A nanobody against an Aquimarina DUF4248 protein

The surface this nanobody covers is a patch of helices and adjoining loops on a DUF4248 domain-containing protein from Aquimarina. It mixes aromatic and other nonpolar side chains with polar and charged ones. All structures and outcomes here come from computer prediction, so real binding may differ.

Target sequence, possibly one domain of the protein: MSGTIGKTNKRYKAVSKTVLHQAYQCSPYTFRQWIKKINRKLGSYSGGLYTPKQVKIIIDHLGEPPLLEDVIYQSKY

Starting nanobody: QVQLQESGGGLVQAGGSLKLSCTASGLISELLTMGWFRQIARKKREFVASIQGERGYTNYLDSVKGRFIISRDDAKNTLYLQMNSLKPEDTAVYYCAAAKKFPRYGRPEEFDYWGQGTQVTVSS

Predicted structure:
């Protein structure tokens, strides 16, 4: 009952690789190694931004980063 | 495929200090999170502290912030919990836990591996 409390719809931002690996508190090299297994699911990265869909794929694989607020739109209410 | 072994529990007076250790072995390269939980008999396991990722991002139960310090030694594959200013309410079995992902703080069901526990008893 209260286990479904305050559930917000998480909307992932489009964010750079730098924002993502900083949210996970790791180096770019380490981050690349952590996501290696899902590279086919991610598709191409043009050196700009991961799309919200790609961000979701990464989070589904690794779990939520320590600095989750850097990669989601926060609910104001 | 990962084994966790705690040590360092015991009896200590209120206000005292104790340092717990947890040695990890097996396929430890896949572990992204390690932490400590505690349990008083017949109660749910309570999150105490965790350390995550390459840079060691830490989380603490509010009631232990400033008193407990989680740390790790990657060369020894050992997780520590330095417990200072101990109180009788800190008395519990302390469990080491580990996960292959980044669990949400406080959620034991998201941890993949568990030690057998070590008793900490704080006398008044």

Residues are numbered sequentially along each chain, without an antibody numbering scheme. Every replacement is in one of the nanobody's binding loops, CDR1, CDR2 or CDR3. Each variant is made from and compared with the working design, the best so far, which is initially the starting nanobody.

What does p.Phe102Trp do in CDR3? Predicted binding is reduced. Phe102 rests against the target's Tyr24, Trp34, Gly63 and Pro66, and its backbone hydrogen-bonds to that of target Leu62. With tryptophan, the model cannot place the nanobody reliably. The larger double ring may not fit this mostly nonpolar site.

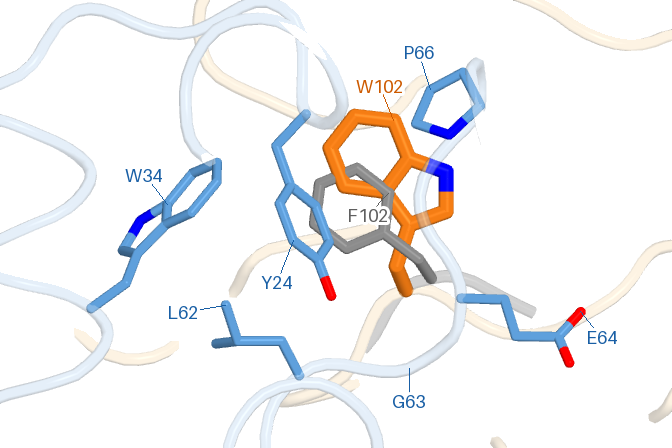
Close-up of p.Phe102Trp, with the old side chain gray, the new one orange, and target residues including Tyr24, Trp34 and Pro66 blue. Only one of the repeated predictions is pictured each time, with dashes for its possible hydrogen bonds; only those that persist from model to model count as bonds in the text.

How does p.Arg55Ser fare in CDR2? It ranks lower. Arg55 lies against the target's Gln25, whereas the serine variant has no dependable placement. Arginine carries a hydrocarbon stalk beneath its charged tip, and serine is probably too short to supply the same contact.

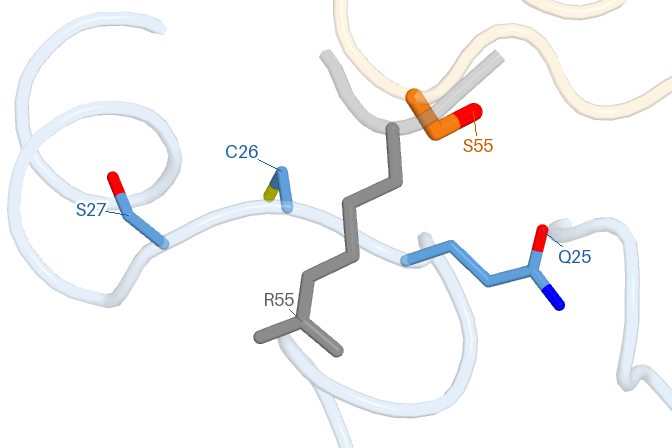
The p.Arg55Ser replacement beside target Gln25, Cys26 and Ser27.

What follows from p.Phe102Val in CDR3? Predicted affinity is lower, and the arrangement of the complex becomes uncertain. Valine is nonpolar, but its short branches are unlikely to span the target's Tyr24, Trp34 and Pro66 as the ring does.

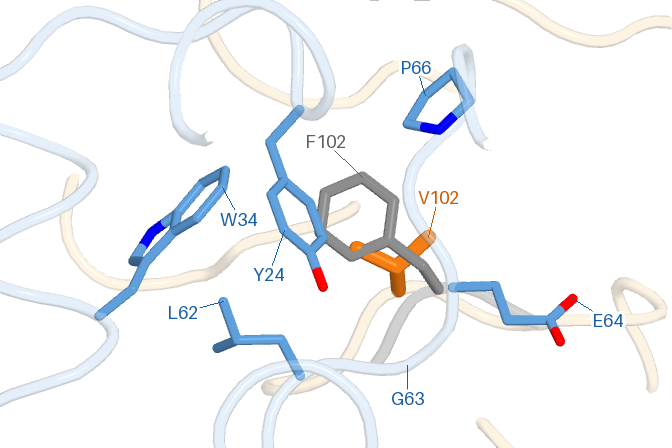
The p.Phe102Val replacement with target Tyr24, Trp34 and Pro66.

What happens when p.Leu32Pro in CDR1 accompanies p.Phe102Glu in CDR3? The pair ranks lower, with no trustworthy model of the complex. Both original side chains touch the target's Trp34. Proline could distort CDR1, and glutamate brings a charge to nonpolar surroundings, but their effects cannot be separated.

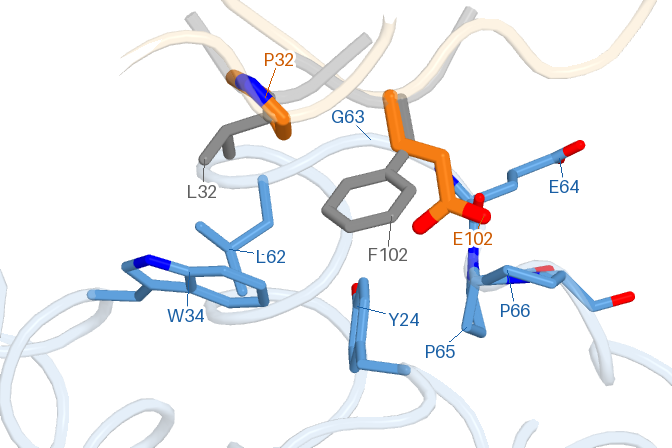
The p.Leu32Pro and p.Phe102Glu variant laid onto the earlier design's pose, with target Tyr24, Trp34 and Pro66.

What is the effect of p.Glu54Lys in CDR2? It reduces predicted binding. Glu54 hydrogen-bonds to the target's Ser27, including its backbone, and to Thr30, against which it also rests. Lysine's charged amine cannot accept hydrogen bonds as a carboxylate does, which may be why no clear binding position emerges.

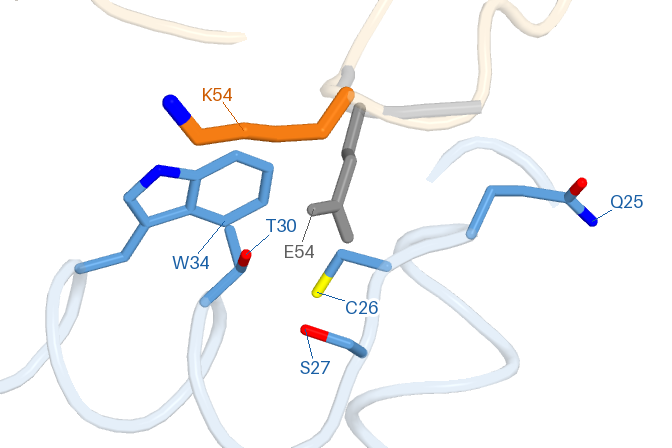
The p.Glu54Lys variant laid onto the earlier design's pose, near target Ser27 and Thr30.

Where does p.Phe102Lys in CDR3 rank? It falls below the working design, and its placement is unreliable. A flexible chain with a charged end seems a poor substitute for a flat ring beside the target's Tyr24 and Trp34.

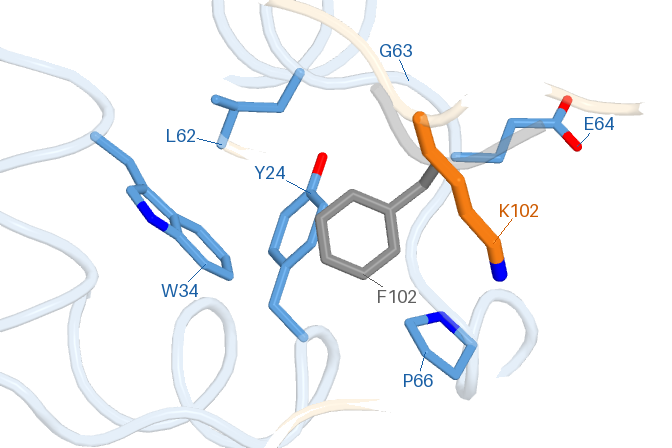
The p.Phe102Lys replacement with target Tyr24, Trp34 and Leu62.

How does p.Phe102Leu in CDR3 compare? Predicted affinity drops, and the model settles on no convincing complex. Leucine is bulky and hydrophobic but lacks a flat face, so the site around the target's Tyr24 and Trp34 appears to select for shape as well.

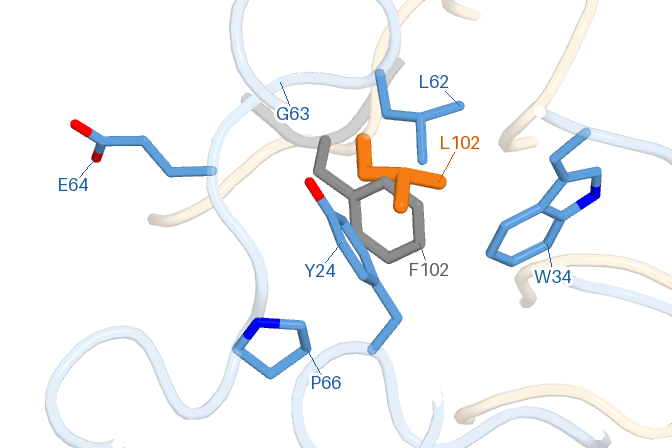
The p.Phe102Leu replacement with target Tyr24, Trp34 and Pro66.

What comes of p.Thr58Ala in CDR2? Predicted binding is essentially unchanged, and the working design stays. Neither threonine nor alanine makes lasting contact with the target, which probably explains the tolerance. Elsewhere, the nanobody's Phe102 gains contact with target Leu62, while its Lys101 loses a hydrogen bond to the backbone of target Asp60.

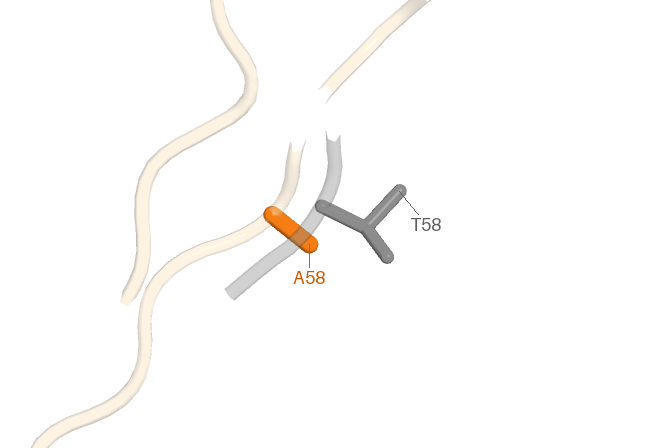
The p.Thr58Ala replacement, with no target residue near enough to be drawn.

How do p.Phe102His and p.Arg104Gly fare together in CDR3? The variant ranks lower and cannot be positioned with confidence. Histidine offers a smaller, more polar ring than phenylalanine. Glycine removes the side chain with which Arg104 forms a salt bridge to the target's Glu64, while sitting near the similarly charged target Lys10. Either replacement, or both, could be responsible.

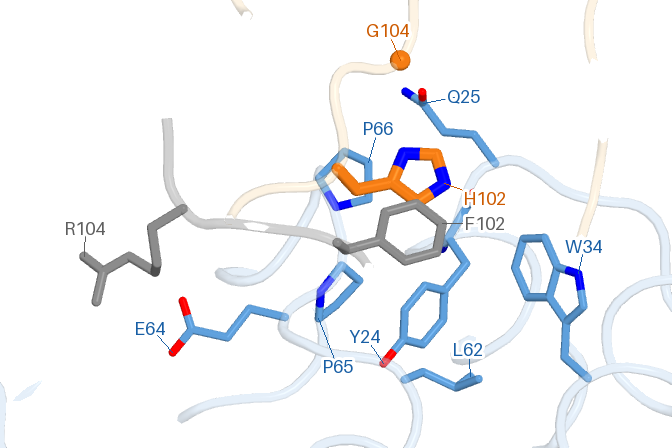
The p.Phe102His and p.Arg104Gly replacements with target Tyr24, Trp34 and Glu64.

What does p.Gly53Ala do in CDR2? Predicted binding is reduced, and the nanobody's placement is in doubt. Gly53 only grazes the target's Trp34, so lost contact explains little. There may be no room for a methyl group, or the loop may need a backbone shape that glycine adopts most easily.

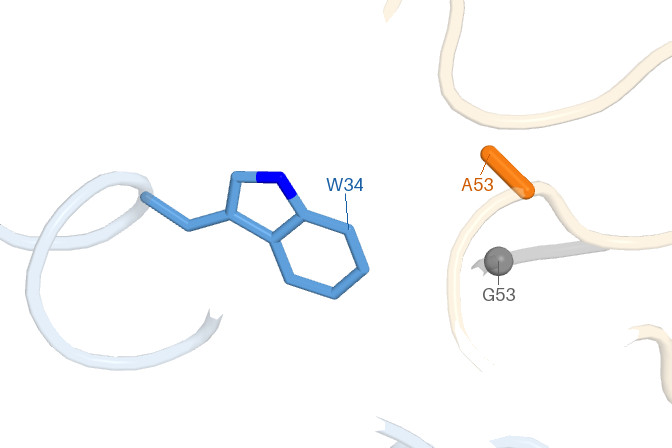
The p.Gly53Ala variant laid onto the earlier design's pose, beside target Trp34.

What results from p.Leu32Ile in CDR1 with p.Arg104Lys in CDR3? Predicted binding is greatly improved, and both replacements enter the working design. Ile32 touches the target's Trp34 as leucine does. Lys104 keeps the salt bridge to target Glu64 and remains near target Lys10. The nanobody's Lys101 loses its hydrogen bond to the backbone of target Asp60. These contacts do not explain the gain, and neither replacement can be credited alone.

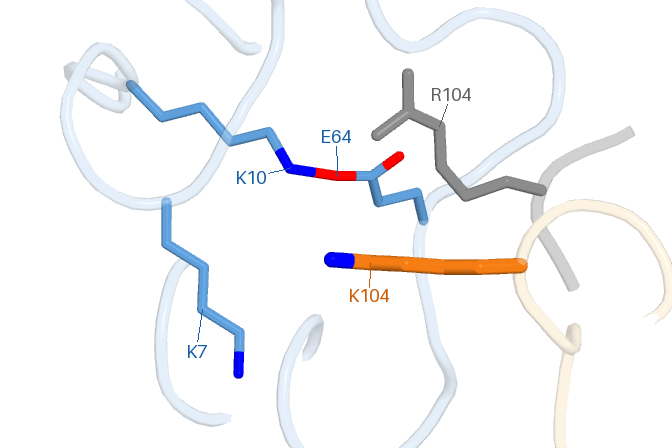
The p.Arg104Lys replacement with target Lys7, Lys10 and Glu64.

How does this working design respond to p.Phe102Ile in CDR3? Predicted affinity is lower. Isoleucine keeps the contact with the target's Tyr24 and the backbone hydrogen bond to Leu62, but loses the packing against Trp34, Leu62, Gly63 and Pro66. The nanobody's Glu54 also loses its bond to the target's Ser27 backbone and its packing against Cys26 and Thr30. Although nanobody Lys101 bonds to target Asp60 again and touches His61, that evidently does not compensate. The ring may help seat the whole interface.

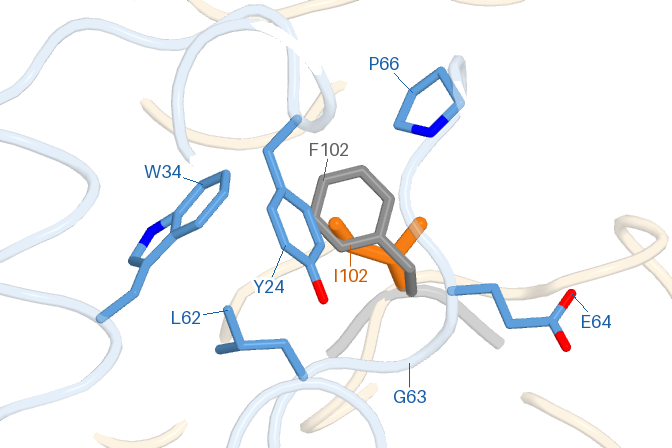
The p.Phe102Ile replacement with target Tyr24, Trp34, Leu62 and Pro66.

What is the outcome of p.Tyr57Leu in CDR2? It ranks higher and is carried forward. By this stage Tyr57 merely brushes the target's Gln25, whereas leucine sits against target Pro66. A compact hydrophobic side chain plausibly suits the proline's nonpolar ring.

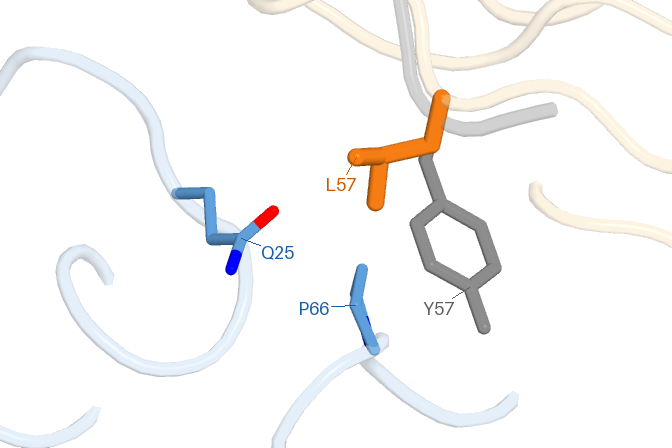
The p.Tyr57Leu replacement beside target Gln25 and Pro66.

What happens with p.Glu54Asn in CDR2? Predicted binding is sharply reduced, and no reliable complex emerges. Glu54 rests against the target's Cys26 and Thr30 and hydrogen-bonds to Thr30 and the Ser27 backbone. Asparagine can accept hydrogen bonds but is shorter and neutral. Together with the lysine variant, this suggests that glutamate's reach, its negative charge, or both matter.

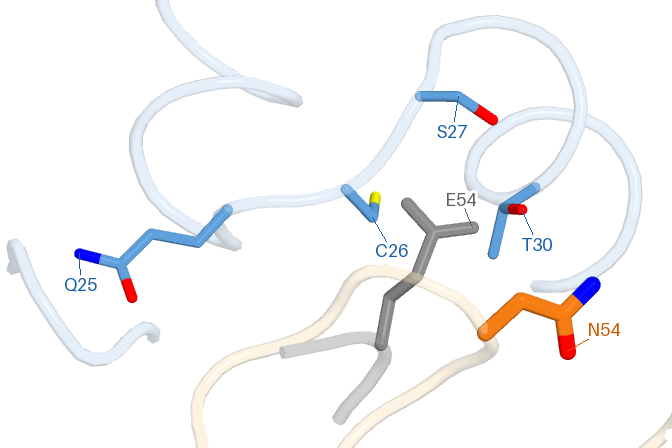
The p.Glu54Asn replacement with target Cys26, Ser27 and Thr30.

Where does p.Glu30Gln in CDR1 with p.Gly53Ser in CDR2 rank? It falls far below the working design, and the model cannot say where it sits. Glutamine removes the charge behind Glu30's salt bridge to the target's Lys37, while serine adds a side chain next to target Trp34. This variant alone cannot apportion the loss.

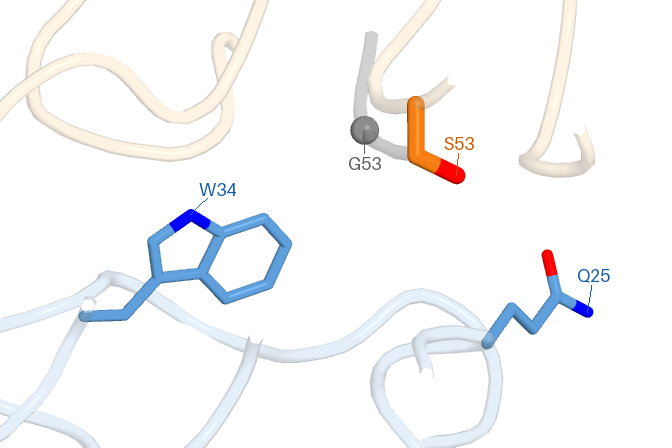
The p.Gly53Ser replacement near target Gln25 and Trp34.

What does p.Glu30Gln in CDR1 do by itself? Predicted affinity is about the same, and the replacement is not kept. Gln30 gives up the salt bridge to the target's Lys37 and leans on target Trp34 instead. The bridge therefore looks dispensable, which points to p.Gly53Ser as the main liability in the preceding pair, in keeping with the alanine result there.

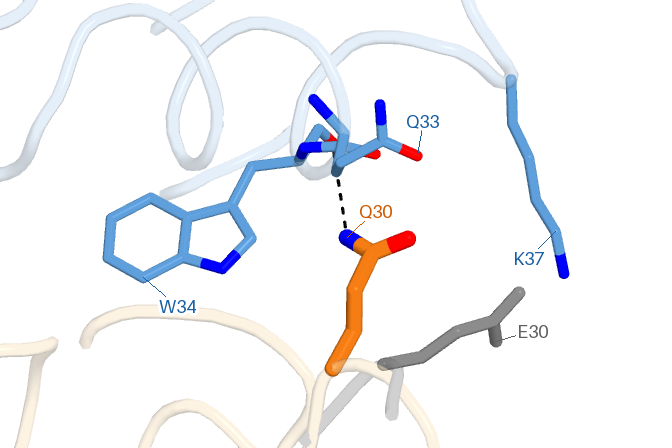
The p.Glu30Gln replacement with target Gln33, Trp34 and Lys37.

How does p.Arg55Ile fare in CDR2? Predicted binding is improved, and the variant becomes the working design. Isoleucine lies against the target's Gln25 as arginine does, and the nanobody's Lys104 adds close packing to its salt bridge with target Glu64. Since serine ranks lower in the earlier comparison, position 55 seems to need hydrocarbon bulk more than charge.

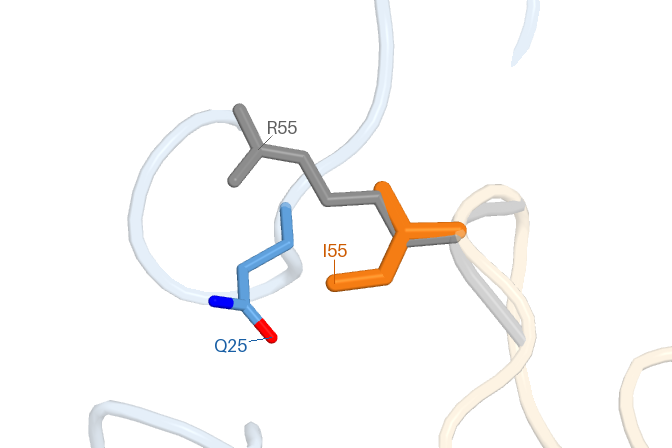
The p.Arg55Ile replacement beside target Gln25.

That variant is the best overall, carrying p.Leu32Ile, p.Arg55Ile, p.Tyr57Leu and p.Arg104Lys. It ranks far higher than the starting nanobody, though its predicted interface is only moderately confident.

Final nanobody: QVQLQESGGGLVQAGGSLKLSCTASGLISELITMGWFRQIARKKREFVASIQGEIGLTNYLDSVKGRFIISRDDAKNTLYLQMNSLKPEDTAVYYCAAAKKFPKYGRPEEFDYWGQGTQVTVSS

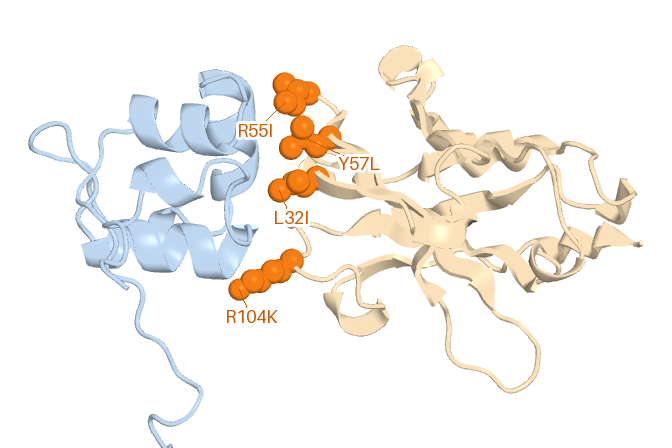
The whole final complex, with the target pale blue, the nanobody pale orange, and side chains that differ from the start as orange spheres.

For this target, the predictions favor a binder with two anchors. Phenylalanine at 102 meets the helical Tyr24 and Trp34 and the loop residue Pro66, with its backbone bonded to Leu62. Glutamate at 54 hydrogen-bonds to the target's Ser27 backbone and Thr30. Around these, they favor branched hydrophobic side chains: isoleucine at 55 against target Gln25 and leucine at 57 against target Pro66. Isoleucine at 32 against target Trp34 and lysine at 104 opposite target Glu64 are supported only as a pair. Threonine at 58 and the negative charge at 30 appear to matter little. The predictions disfavor a larger ring or a nonaromatic side chain at 102, lysine or asparagine at 54, a side chain as small as serine at 55, and even a small side chain in place of glycine at 53.